Designing a helical minibinder against FlgN

The surface this binder covers is built from helices, where leucine, isoleucine, valine and phenylalanine side chains lie among charged and polar ones. It belongs to the flagellar protein FlgN from Myxococcia. All the structures and binding effects we will discuss are predicted by computation, and none has been measured.

Here is the target: MNERLFQALAIIRAIEEHSLRMREALAASDLAAASAALAERQRLVSSLVDIDTRALGTAPDQRRGPEDEISKKIKELIASGEALISSFLKARDDIREKRRQNAVAREALRSYLCQDGNSINTRVVDG

And here is the starting binder: SEEKKEAKKIFKEEAEKLKKVFKKLAEIVKEFLKEELGVEVETEEEIEEIEEEEEEEGEEESENLELAKLLIQAIKQYKKLIKLAKKKIKKNQ

Backbone model:
């Protein structure tokens, strides 16, 4: 197993690690951590493309063995994309849920303030 | 050479799956931009242009804007992965 294959597999493992970090950050609504993980993932993907390009310049005397392993791992990264989409959908749903809870809280406060004597200075927007 | 034919088929199938994932993400971004930020787009190219424009200013809805930026960047990453998969398919031809 040559040095290029070891580097590619290490980069793929790092991509997988940062993909997990991004999913966890999105689940916790930590957008700064998600952004950092996404940036690292972007850099790692670019490095992987660099290694793959250099492997193209080498004659495949080793029968495709190193290429097969990299191709298999890249396929696994692509196949995990749905899990990443699910993480983004969850983050969106969490933001929507917070907005619904805030709207419910505002409605309850507005109803309370619209009792006797308190409605004048709060513009109640029914809509 | 049987192995190369198998690899091409696998990469082509996975590239199509990734393209479906990319289109799903683009649809989510379109809906999010419309509902949360009041921005309408029709194409994925317009989504990428919006990221460039909005990097200069963000005033309110900071969390919504940050999530939109993350989604747009994820679109760019998956496009890059699709290109990589297609390149591997052509090389194995």

The model cannot place this starting design reliably on the target. Each mutant carries substitutions in the binder and is compared with the current lead, the best design up to that point.

We begin in the binder's third helix with L70Y, which comes out behind in the prediction. A leucine becomes a larger aromatic residue with a hydroxyl group. Neither version has a dependable binding position, so contacts cannot explain the result.

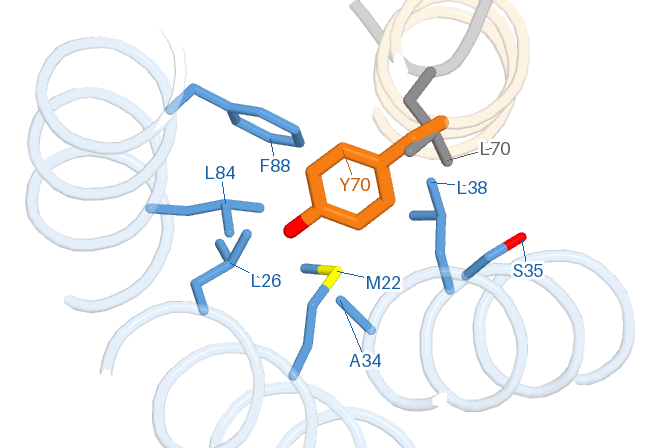
Binder substitution L70Y near target L26, L38 and F88, with the old side chain gray, the new one orange and target residues blue. Here and below, any dashes link polar atoms that lie close in one sampled model; the text counts only contacts that most of the models share.

At the same position, L70E is predicted to weaken binding. Glutamate puts a negative charge where there was only hydrocarbon, but the placement remains uncertain, and we cannot say what that charge meets.

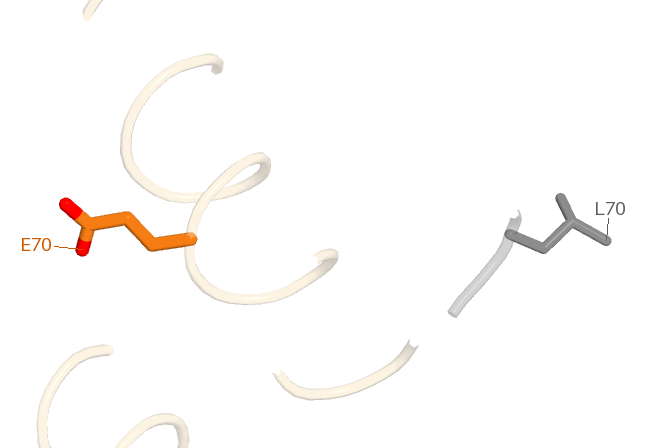
L70E with the old binder overlaid on the new pose and no target residue near enough to draw.

The next mutant combines I10E and F11T in the first helix with L70K, and it is inferior by the score. Three hydrophobic side chains turn polar or charged together. There is no trustworthy interface to inspect, and no way to divide the blame.

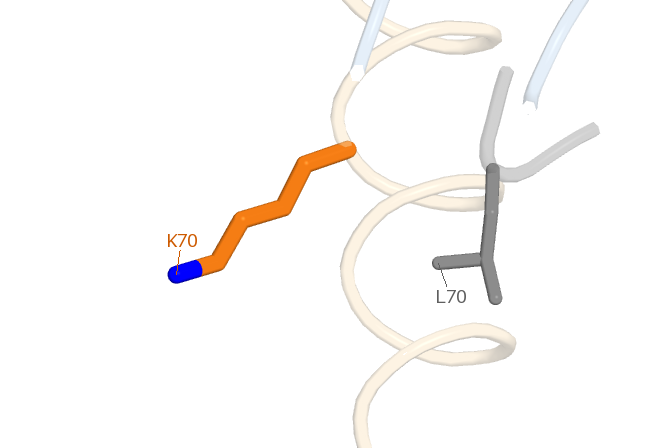
L70K with the old binder overlaid on the new pose, where no target residue is within drawing range.

E35Y in the first helix, with L70M and K88Y in the third, is predicted to impair binding. Two charges give way to aromatic rings and a branched side chain to a flexible one, yet the binder finds no definite seat.

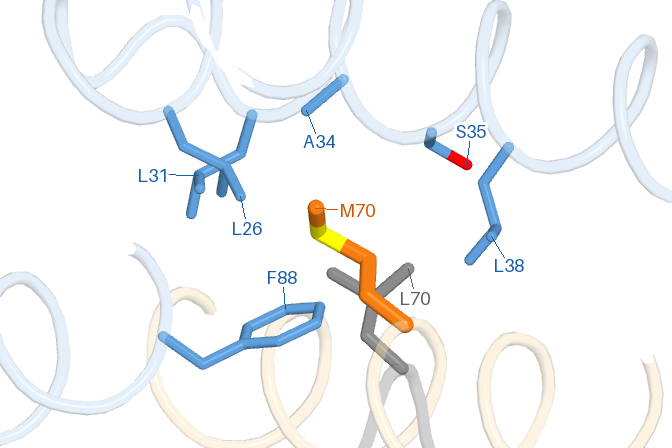
L70M beside target L31, A34, L38 and F88.

Now take E36F in the first helix, E40D in a loop and Q77Y in the third helix. Together they are predicted to diminish binding. Two new rings and a shortened acid leave the complex unresolved, so the cause is unknown.

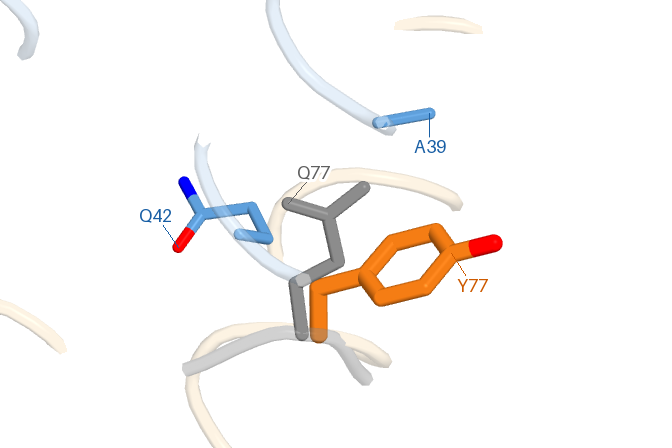
Q77Y near target A39 and Q42, with the old binder overlaid on the new pose.

Q77M on its own comes out behind in the prediction. Methionine is about as long as glutamine but lacks its hydrogen-bonding amide. That may matter, though we have no reliable contacts to test the idea.

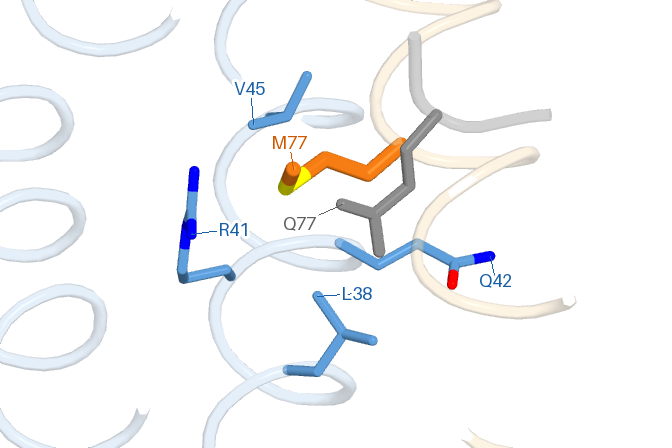
Q77M among target L38, R41, Q42 and V45.

L70M, this time alone, is inferior by the score. It stays hydrophobic, and the placement stays doubtful. Leucine has outscored each replacement, so perhaps its particular shape counts as well as its oily character.

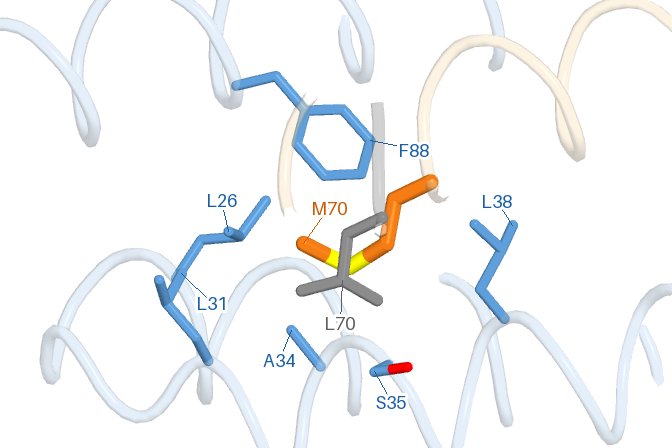
The single substitution L70M near target L26, S35, L38 and F88.

Y78F, also in the third helix, is predicted to weaken binding. Only a hydroxyl group is removed, but without a settled complex we cannot identify a partner for it. The starting sequence is still the current lead.

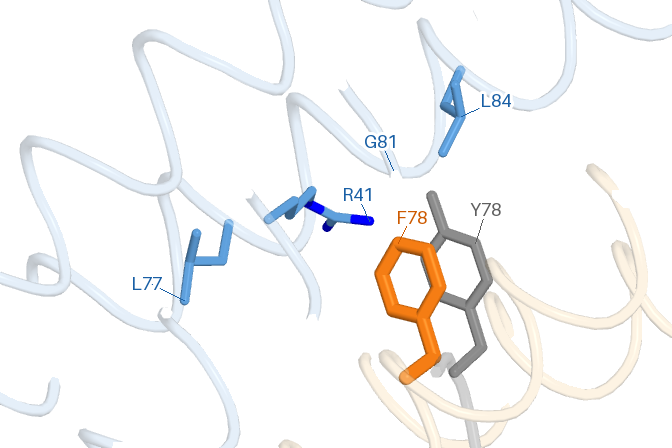
Y78F alongside target R41, L77, G81 and L84.

E66Q is predicted to boost binding by a large margin. The model now places the binder with confidence, and Q66, in the third helix, rests against target L31. Glutamine keeps the shape of glutamate while dropping the charge, which plausibly makes it easier to shelter beside a leucine. That one contact may not account for so large a change. This mutant becomes the current lead.

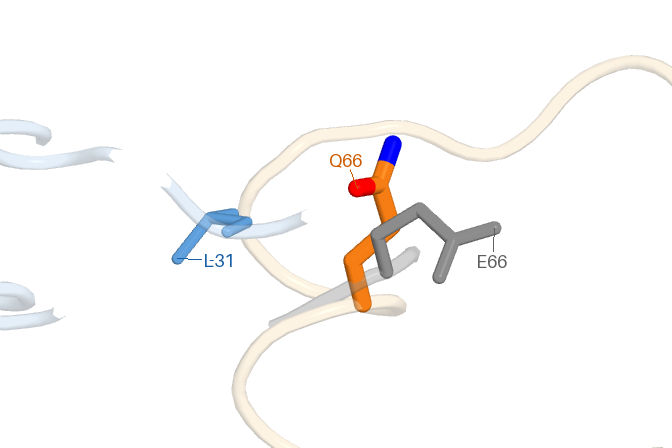
E66Q next to target L31.

Two turns along that helix, A74T is predicted to strengthen binding. Alanine already touches target F88, and threonine keeps the contact with a larger, branched side chain that may fill the space more fully. Elsewhere, binder V21 reaches target G81, binder K24 meets target I85, and binder K88 forms a salt bridge with target E67. Binder E14 lets go of target K75, and binder E35 loses its salt bridge to target R92, so a general resettling may contribute. We carry T74 forward.

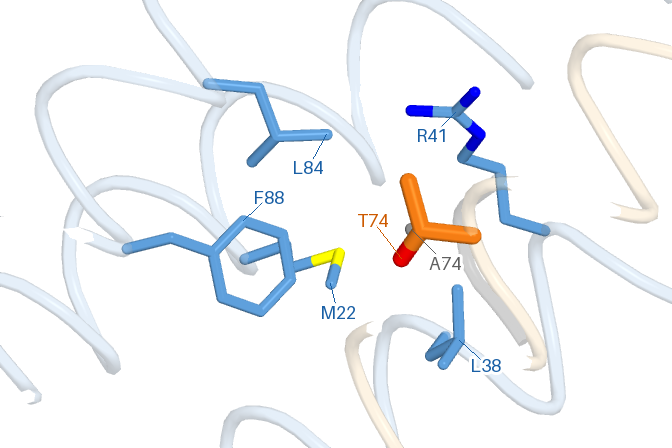
A74T surrounded by target M22, L38, R41, L84 and F88.

Further along the third helix, I82N is predicted to impair binding. The isoleucine lies against target I78, whereas asparagine makes no lasting contact. Binder K24, K88 and I89 also lose contacts, while binder E14 regains target K75 and binder Y78 hydrogen-bonds to the backbone of target L77. A polar amide is probably a poor partner for this hydrophobic spot, and we keep the isoleucine.

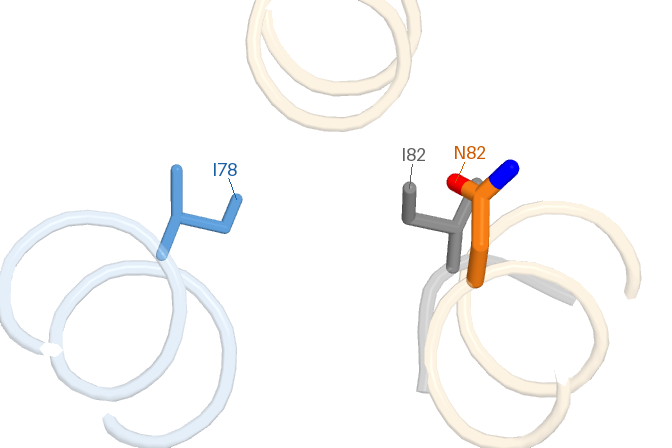
I82N near target I78.

The next mutant joins A7I and V21I in the first helix with L84W in the third, and it comes out ahead in the prediction. I7 reaches target E67, where alanine had no regular partner. I21 retains valine's contacts with target I78, G81 and E82 and adds I85. Tryptophan keeps leucine's contacts with target L48 and I74, gives up D52, and picks up I12, V49 and I70. Binder F11 gains target S71 and I74, and binder E14 hydrogen-bonds to that serine, although binder K24, Y78 and L81 each shed a contact. Larger hydrophobic side chains seem to cover this surface better, but we cannot credit any one of them. All three enter the current lead.

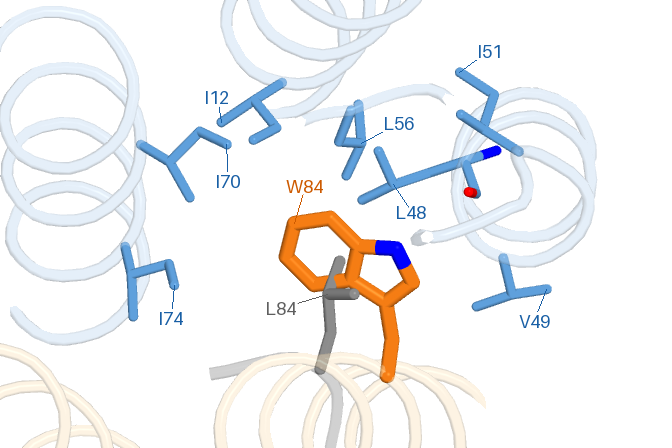
L84W amid target I12, L48, V49, I70 and I74.

L81M, in the third helix, is inferior by the score. Both leucine and methionine touch target V45. Binder F11 loses target S71, while binder E3 and K88 gain target R63 and T53, respectively. These shifts offer no clear explanation, although the more flexible methionine may cost more to hold in place. Leucine stays.

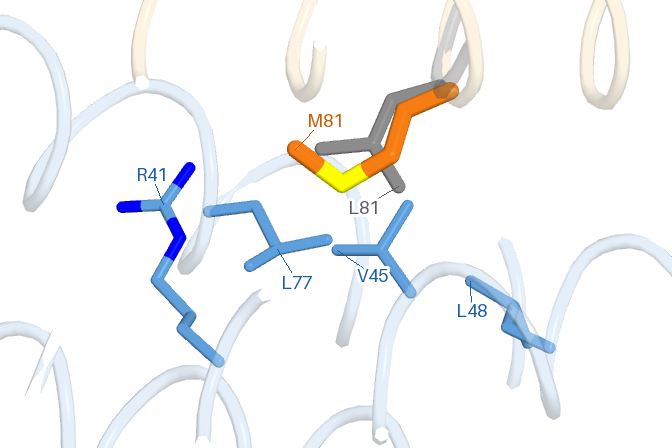
L81M with target R41, V45, L48 and L77.

In the first helix, L18A is predicted to diminish binding sharply. Leucine spans target I74 and I78, but alanine reaches only I78. Nearby, binder E14 loses its hold on target S71, hydrogen bond included, and binder K17 comes away from target I78. Binder Q77 does gain target L38. The likely reading is that trimming the leucine leaves a gap and loosens this stretch of helix, so we retain L18.

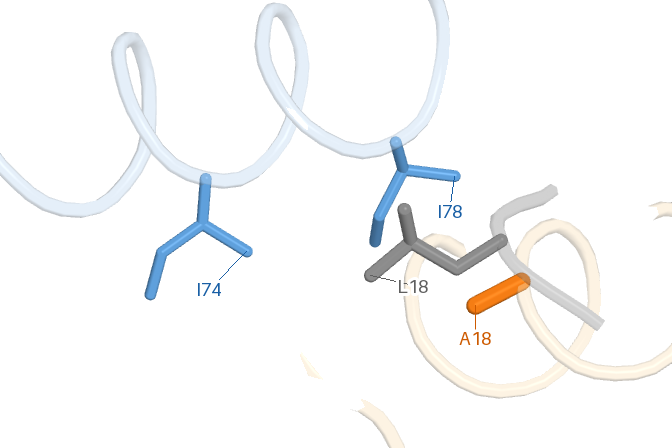
L18A facing target I74 and I78.

Back in the third helix, L67F is predicted to improve binding. Phenylalanine keeps leucine's contacts with target F88, A91, R92 and I95 and extends to target L31, which binder L70 now touches too. The broad ring appears to suit a patch wide enough to take it, linking hydrophobic residues from separate target helices. This becomes the current lead.

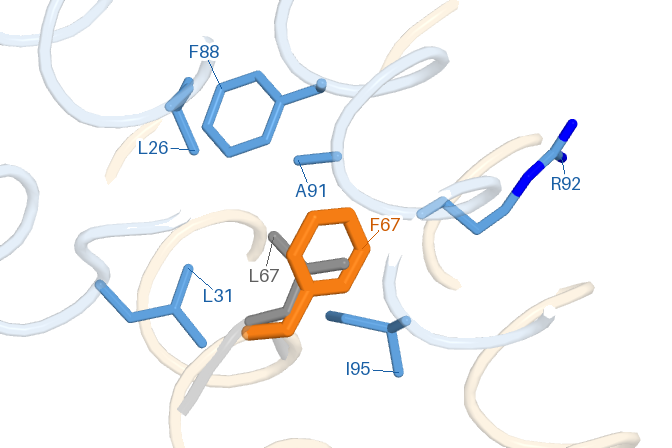
L67F among target L31, F88, A91, R92 and I95.

Then we have E31W in the first helix with Y78L and L81S in the third, a mutant that comes out far behind in the prediction. In the current lead, binder E31 forms salt bridges with target R92 and R96. Binder Y78 hydrogen-bonds to target R41 and lies against it and G81, and binder L81 covers target V45. After the substitutions, the model can no longer say where the binder sits. Charge pairing, a hydrogen bond and hydrophobic bulk are removed at once, and any of them could be responsible. None of these substitutions is kept.

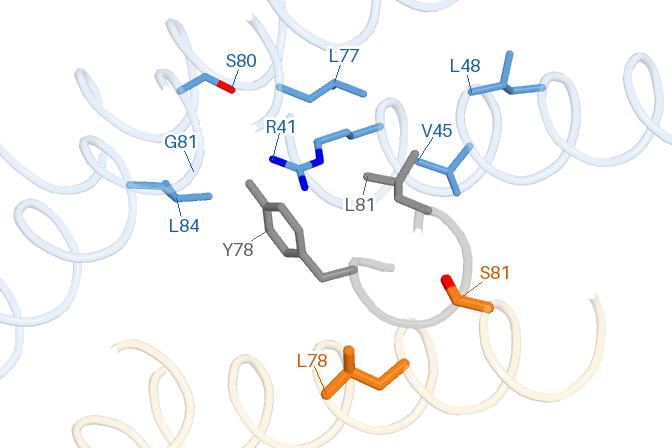
Y78L and L81S near target R41, V45, L77 and G81, with the mutant overlaid on the earlier design's pose.

The best design overall is therefore the L67F mutant, which also carries A7I, V21I, E66Q, A74T and L84W. It is far superior to the start by the score, and its interface is predicted with confidence.

Its sequence is: SEEKKEIKKIFKEEAEKLKKIFKKLAEIVKEFLKEELGVEVETEEEIEEIEEEEEEEGEEESENLQFAKLLIQTIKQYKKLIKWAKKKIKKNQ

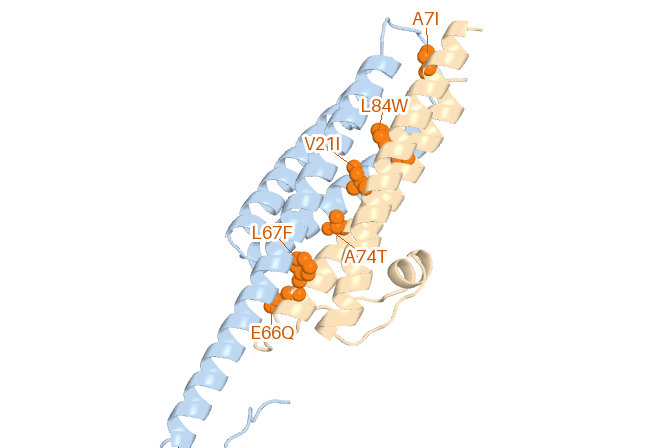
The whole final complex, with the target pale blue, the binder pale orange and side chains that differ from the start as orange spheres.

So what does FlgN want? The predictions favor a broad hydrophobic face made from the binder's first and third helices. Around target L31 and F88, they favor neutral glutamine at binder position 66, phenylalanine at 67, leucine at 70 and threonine at 74. Against target I78 they favor full-sized aliphatic side chains, such as binder L18 and I82, and against target V45 they prefer leucine to methionine at binder position 81. Binder I7, I21 and W84 extend the coverage, though their support comes only as a group.

Polar contacts complete the modelled interface. Binder E31 and E36 pair with the target's cluster of R92, R96 and R99, binder E14 hydrogen-bonds to target S71, and binder Q77 and Y78 do so to target R41. Their individual worth is less certain, since none was changed alone in a well-defined complex. The predictions argue against a negative charge at binder position 66, a small side chain at 18, a polar amide at 82, and replacing binder E31, Y78 and L81 together with tryptophan, leucine and serine.